User: The target is a group II intron maturase-specific domain-containing protein from Bacteroidaceae.

Target sequence: MHKSSREAFTGFQPRISMKATTKIRATMRSWNLKSKSHTPLDCIAQMVNHILRGWINYYGKYGGKSFQKLLGYFDLLLARWAKVKYKTFRRKPMYVILKWLGNIADRNAVFYHWQIGLKPAKGTIKL

Starting nanobody, numbered sequentially: EVQLVESGGGLVQAGDSLRLSCTASGRTASIAIEAWFRQAPGKEREFVSVIIGFGINTDYADSVRGRFSISADSAKNTVYLQMNSLKPEDTAVYYCAVGDNIDYDRSELEDYMQHWGQGTQVTVSS

Co-folded model of the target and the binder:
């Protein structure tokens, strides 16, 4: 979606491009969260929140499903961080760790996207 | 950083039930493990129950297993201890405690606790 018809009906907020999607994922991977298993979750949030806020401000209202999937990808990187940090999670399916993150977000939404409701679902965790 | 307030203690008769609450404030995203301990007069503080990761695992001291139940409500930042079929030997000050590590050794659990509440008295008369 680009500017070929821009002059006729501009004001349309652009969807996020594949190029932008690829760059955002690369930026998230560059944070290397798995190597930060000794860093508390709220400290990780402090390190990245300004970048998340910038992306959400630019793409968030009209970025559609593609942008929401990127924030879901970030939550998966957090889940992988948790699997490295805690032995308890190493043999658990990913939905357990995502549910745990959802319960944390319900208790204290330390990441900006959680604060605006883009968070894993909370719920009962039974094994 | 993390503050804990216990409530729900009181004087009850043997066989009665009580529900203790522990509400956390401050840096609560770091809380990963929550436990109850108790201390009777003239005795060492002892483990009662633990809940890990919002219910991924729970455990109980043998003396309370089957009678006590631990649970958590993330929205309220609160952990509960439901105490049923109370006995005079359950008389103690009950403390909640929290830590930042899900991976625990029960024999060392008290040493892993980073923040403690002030305690709530439970008295069970015959």
């Amino acid at each position: 979606m680009h500017k070929s018809s821009r002059e006729a009906f501009t004001g349309f907020q652009p969807r996020i491009s594949m190029k932008a999607t690829t760059k955002i994922r690369a930026t998230m991977r560059s944070w290397n969260l798995k190597s930060k298993s000794h860093t508390p979750l709220d400290c990780i949030a402090q390190m990245v929140n300004h970048i998340l806020r910038g992306w959400i401000n630019y793409y968030g209202k009209y970025g559609g499903k593609s942008f929401q999937k990127l924030l879901g990808y970030f939550d998966l990187l957090l889940a992988r961080w948790a699997k490295v940090k805690y032995k308890t999670f190493r043999r658990k399916p990913m939905y357990v760790i995502l549910k745990w993150l959802g319960n944390i977000a319900d208790r204290n939404a330390v990441f900006y996207h959680w604060q605006i409701g883009l968070k894993p679902a909370k719920g009962t965790i039974k094994l | 950083e993390v503050q804990l307030v216990e409530s729900g203690g009181g004087l009850v008769q043997a066989g009665d039930s009580l529900r203790l609450s522990c509400t956390a404030s401050g840096r609560t995203a770091s809380i990963a493990i929550e436990a109850w301990f108790r201390q009777a007069p003239g005795k060492e503080r002892e483990f009662v129950s633990v809940i890990i990761g919002f219910g991924i695992n729970t455990d109980y001291a043998d003396s309370v297993r089957g009678r006590f139940s631990i649970s958590a409500d993330s929205a309220k930042n609160t952990v509960y201890l439901q105490m049923n079929s109370l006995k005079p030997e359950d008389t103690a000050v009950y403390y909640c405690a929290v830590g930042d590590n899900i991976d625990y050794d029960r024999s060392e659990l008290e040493d892993y606790m980073q923040h403690w509440g002030q305690g709530t008295q439970v008295t069970v008369s015959s």

Reply: All structures and binding outcomes here are computed, not measured.

User: What do G53W, I56V, I102Q and D111S do together?

Reply: This mutant ranks far lower than the start, and the model cannot place it reliably. Originally, binder I56 rests against target F89, V96, I125 and L127, and I102 against target Y86, T88 and F89. G53 grazes target W100 and I125, while D111 has no stable contact. Lost hydrophobic contact or crowding by tryptophan could be responsible.

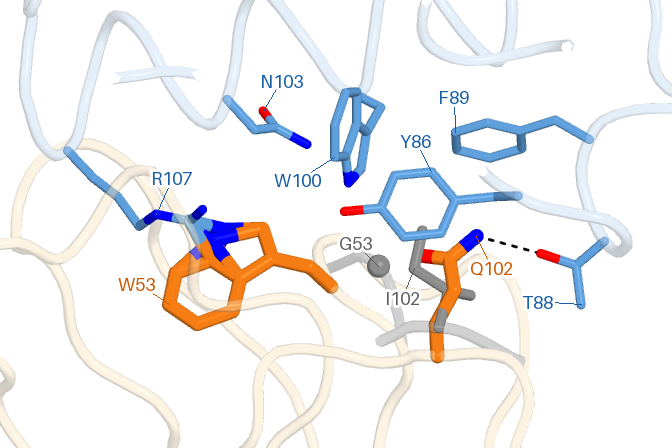
I102Q and G53W near target Y86, F89 and W100, with old side chains gray, new ones orange and target residues blue. These views use one predicted model apiece and draw its polar contacts as dashes; only those that persist from model to model count as bonds in the text.

User: What about D103Q?

Reply: It is expected to reduce affinity sharply, and its binding mode is uncertain. In CDR3, D103 lies against target Y86 and K87 and hydrogen-bonds to T88 and the backbone of K87 and T88. The longer, neutral glutamine may not reproduce those bonds.

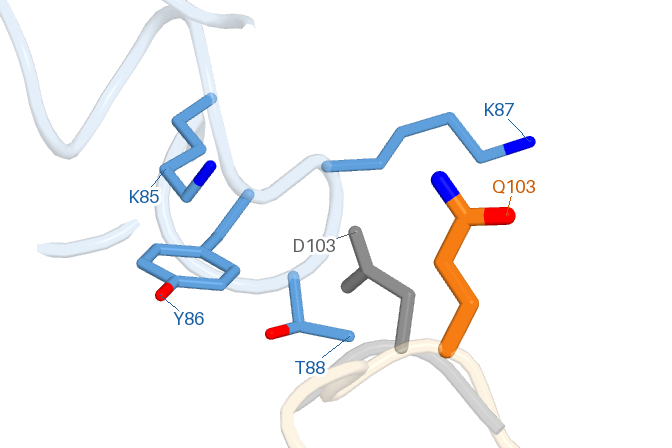
D103Q beside target K87 and T88.

User: And I102K?

Reply: It underperforms badly in silico, with no dependable placement. In the starting design, lysine would put a charge where isoleucine covers target Y86, T88 and F89, plausibly a poor exchange.

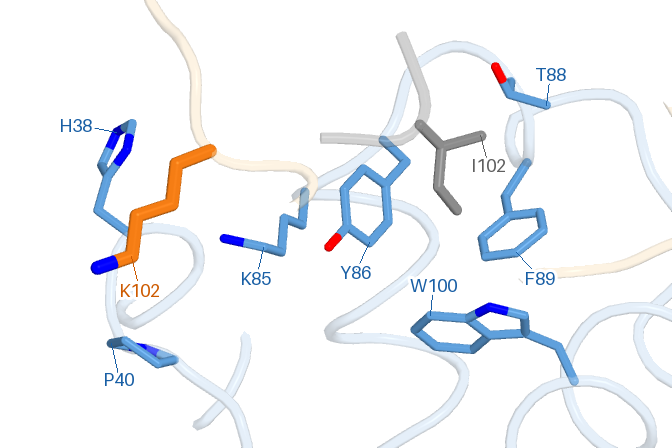
I102K laid onto the earlier pose, near target Y86, T88 and F89.

User: How does A29L in CDR1 fare?

Reply: By the model, it is far less likely to bind. Alanine fits against target N108 and V110. The mutant has no trustworthy pose, which suggests too little room for leucine.

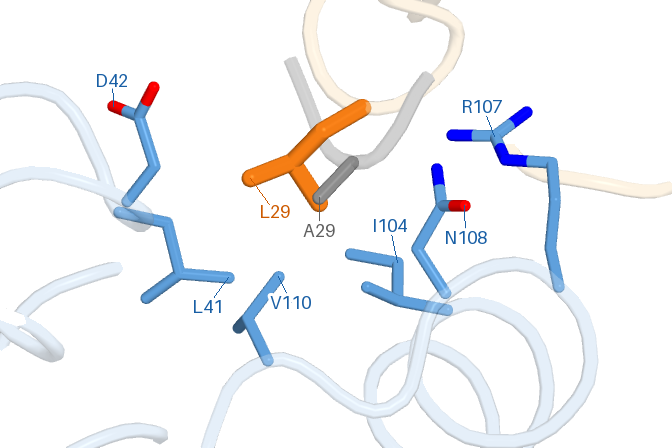
A29L near target N108 and V110.

User: Suppose S30N, A32F and D103Q are combined?

Reply: The mutant ranks higher and becomes the running best. In CDR1, S30 had no stable contact, whereas N30 hydrogen-bonds to target D42 and the backbone of L41 and D42. A32 only brushed target Y86, but F32 nestles against Y86, T88, F89 and W100, a largely aromatic patch suited to its ring.

Meanwhile, Q103 gives up the aspartate's hydrogen bonds, and binder I102 leaves target T88 and F89. Since D103Q alone ranks far lower, the CDR1 pair probably supplies the gain, though their shares are unknown.

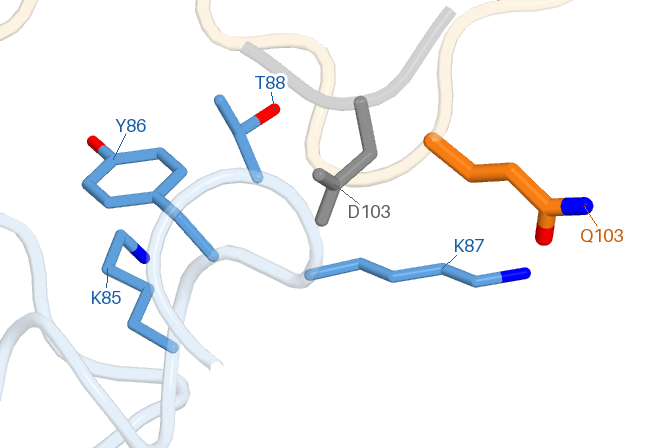
D103Q with target K85, Y86, K87 and T88.

User: What does T58I do on that background?

Reply: It ranks far below the running best, although neither residue at this CDR2 position holds a target contact. Binder F32 trades target T88 and F89 for I104, T28 loses some contact with target R107, and I102 regains T88. The cost may be indirect, through shifted loops.

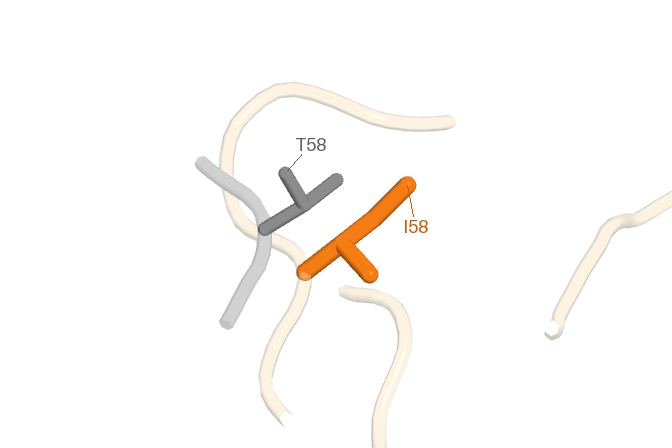
T58I, with no target residue close enough to draw.

User: How about R27L, F32L, I52R and N57I?

Reply: Together they are expected to reduce affinity greatly, and no reliable complex emerges. R27L removes a salt bridge to target D42, and F32L takes the ring off the aromatic patch. In CDR2, I52 and N57 only skimmed target T88, with N57 also near L127. No single mutation can be blamed.

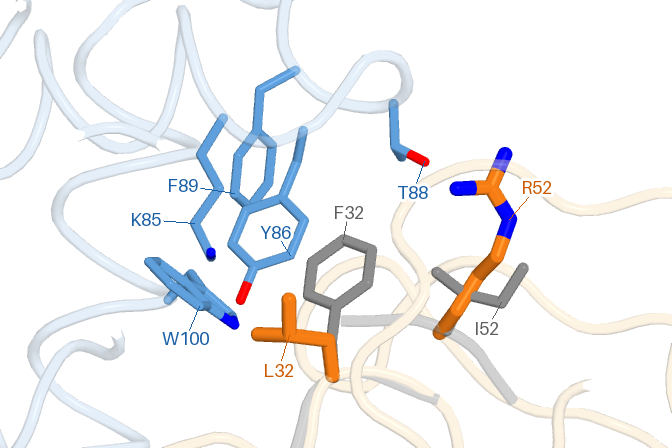
F32L and I52R laid onto the earlier pose, near target T88, F89 and W100.

User: What happens with I102K in the running best?

Reply: Here it outperforms in silico and is carried forward. Isoleucine was now touching only target K85. Lysine hydrogen-bonds to target H38 and pairs backbone to backbone with K87, while binder Q103 gains a hydrogen bond to K87. With F32 covering the aromatic patch, position 102 is probably free to turn polar, which would explain why the same mutation hurts the starting design.

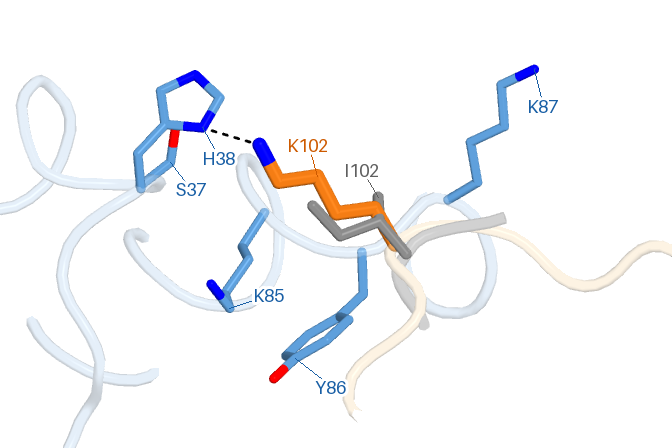
I102K near target H38 and K87.

User: And N30S, I31F and G53Y?

Reply: This mutant is much less likely to bind, by the model, and its placement is unresolved. It removes the asparagine that bonds to target L41 and D42, enlarges I31, whose backbone bonds to target R107, and puts a large ring at 53 beside target W100. Lost bonds or crowding could each contribute.

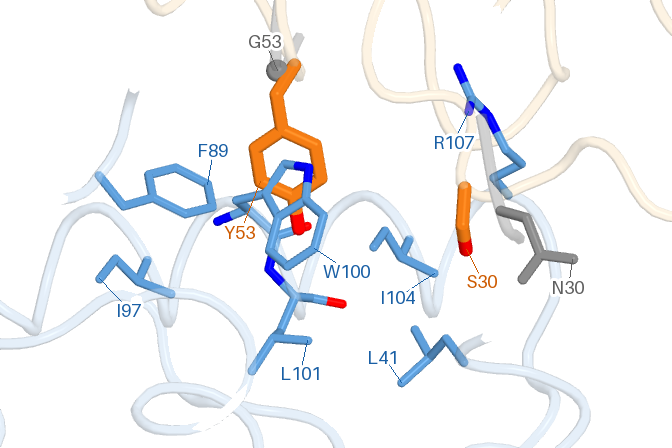
N30S and G53Y laid onto the earlier pose, near target L41, F89 and W100.

User: What does I33E change?

Reply: It ranks about level, so it is not kept. Neither side chain at this CDR1 position engages the target. The bond from binder K102 to target H38 disappears, suggesting that it matters little.

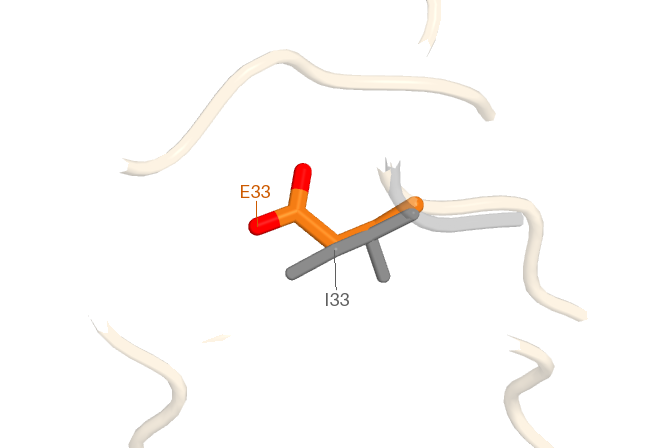
I33E, with no target residue within drawing range.

User: What about R27K, T28R and A29Y?

Reply: The ranking falls steeply, and the pose is uncertain. Lysine keeps the charge that R27 offers target D42, but T28 was hydrogen-bonding to target R107 and N108, and A29 sat against N108 and V110. As with A29L, extra bulk may not fit.

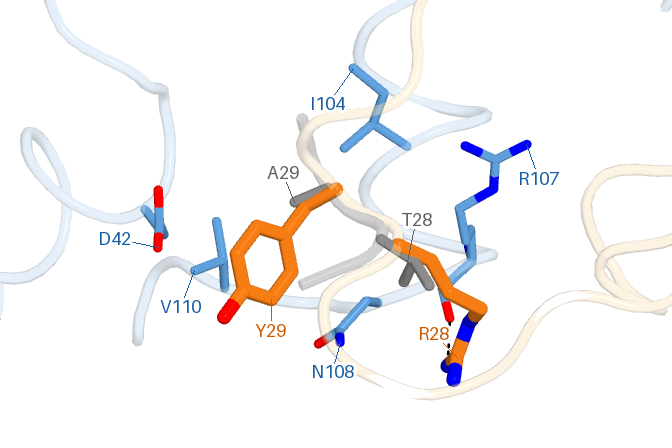
A29Y and T28R near target R107, N108 and V110.

User: And T28H, F32R, E34A and N101D?

Reply: They underperform heavily in silico, leaving no credible pose. E34A removes a salt bridge to target R107, T28H alters another partner of that arginine, and F32R brings charge to the aromatic patch. N101 in CDR3 only grazed target Y86, so the CDR1 mutations are likelier causes.

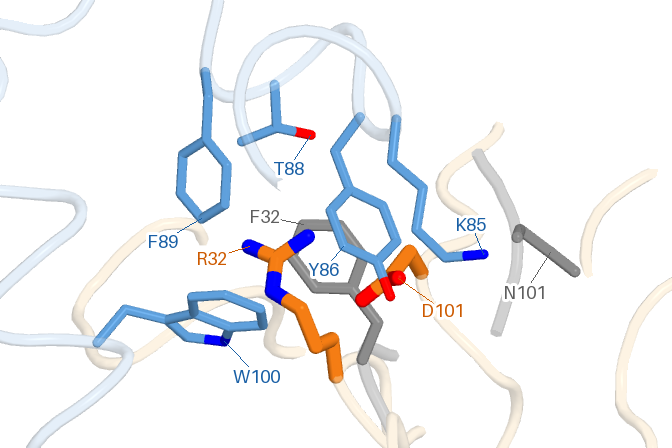
F32R and N101D laid onto the earlier pose, near target Y86, F89 and W100.

User: How do F32M, G53S and N101E fare?

Reply: A large drop in affinity is expected. M32 keeps the phenylalanine's partners, S53 reaches target F89, and E101 hydrogen-bonds to target T88. However, binder D100 loses its salt bridge to target K85 and its hold on Y86. Those losses may outweigh the additions.

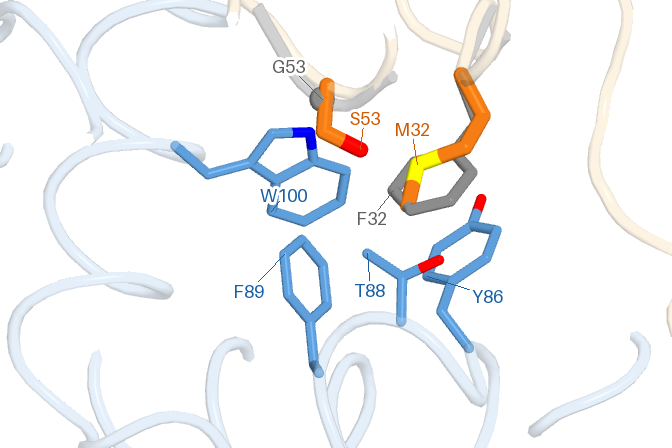
F32M and G53S near target Y86, F89 and W100.

User: What about F32I, N101V and K102E?

Reply: This mutant ranks lower. I32 keeps target Y86, F89 and W100 but misses T88, and V101 has no lasting contact. E102 hydrogen-bonds to target T88 and the backbone of K87 and T88, much as D103 once did, while binder Q103 lets go of K87. The contacts do not single out a cause.

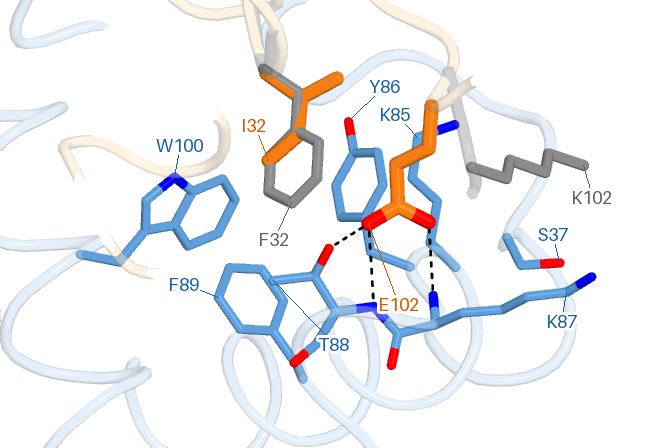
K102E and F32I near target K87, T88 and F89.

User: And I31S, F54Y, I56L and K102A?

Reply: The model finds binding far less likely and settles on no clear pose. In CDR2, F54 lay against target W100, N103, I104 and R107, and I56 against F89 and V96, so an added hydroxyl or different branching may fit poorly. I31 and K102 made backbone bonds to target R107 and K87, respectively, which new side chains could disturb indirectly.

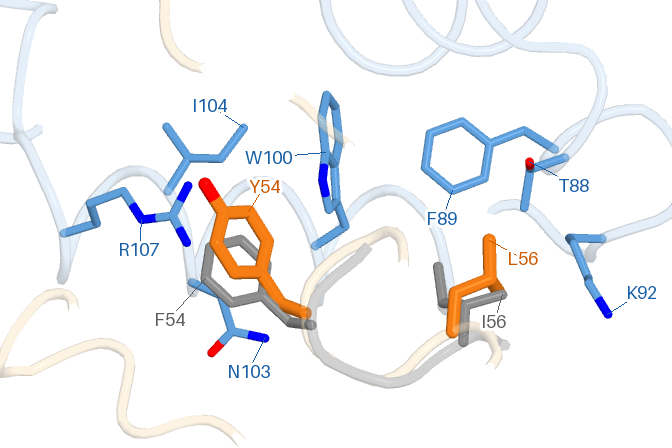
F54Y and I56L laid onto the earlier pose, near target F89, W100 and I104.

User: What comes of I31L, F32P, F54W and D100S?

Reply: They rank far lower, without a dependable complex. Proline removes the ring at 32 and may bend CDR1 beside the altered position 31. Tryptophan may overfill the site of F54, and S100 cannot form a salt bridge with target K85. These effects cannot be separated.

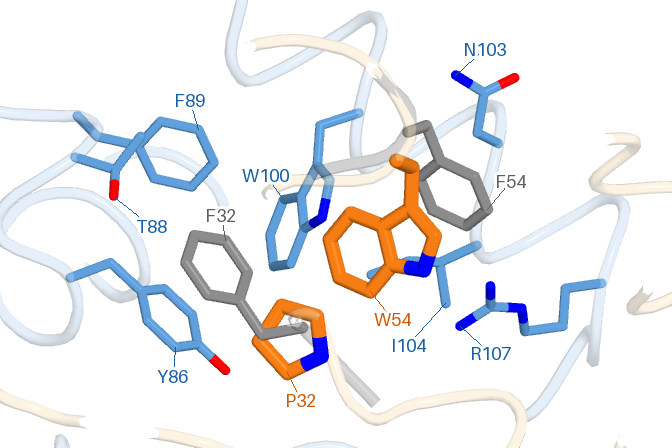
F54W and F32P laid onto the earlier pose, near target Y86, W100 and I104.

User: How about G53A, D105R, D111K and Y112D?

Reply: This mutant is expected to enhance affinity and becomes the running best. Glycine scarcely reached target W100, whereas alanine's methyl sits against both F89 and W100, plausibly filling a small hydrophobic gap. The three CDR3 positions have no stable target contact before or after, and binder K102 loses its bond to target H38. G53A is the visible explanation, but it is not isolated from the charge changes.

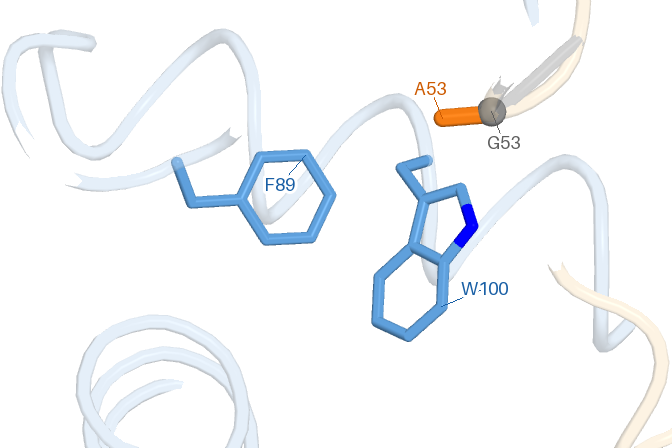
G53A beside target F89 and W100.

User: Which design is best overall, and what does this target want?

Reply: That last mutant, which ranks far above the start and has a confidently predicted interface. It carries S30N, A32F, G53A, I102K, D103Q, D105R, D111K and Y112D.

Final sequence: EVQLVESGGGLVQAGDSLRLSCTASGRTANIFIEAWFRQAPGKEREFVSVIIAFGINTDYADSVRGRFSISADSAKNTVYLQMNSLKPEDTAVYYCAVGDNKQYRRSELEKDMQHWGQGTQVTVSS

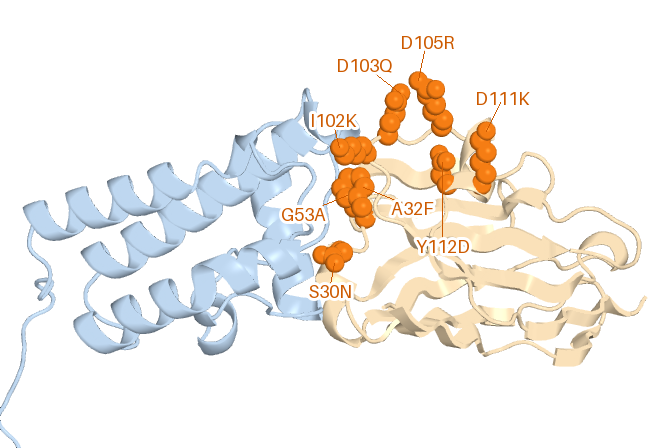
The final complex, with the target pale blue, the binder pale orange and side chains that differ from the start as orange spheres.

The predictions favor hydrophobic cover over target Y86, F89, V96, W100 and I104, supplied by binder F32, A53, F54 and I56. Polar partners surround it: R27 and N30 for target D42, T28 and E34 for target R107, and D100 for target K85 and Y86. Binder I31 and K102 add backbone bonds, and framework S74 and A75 bond to target D106.

They disfavor bulk at binder position 29 and replacing T58, despite its lack of contact. Large rings at 53, replacing F32 or F54, and losing the salt bridges also look unfavorable, though that evidence comes from combined mutations. Lysine at 102 and glutamine at 103 are favored only in designs that also carry N30 and F32.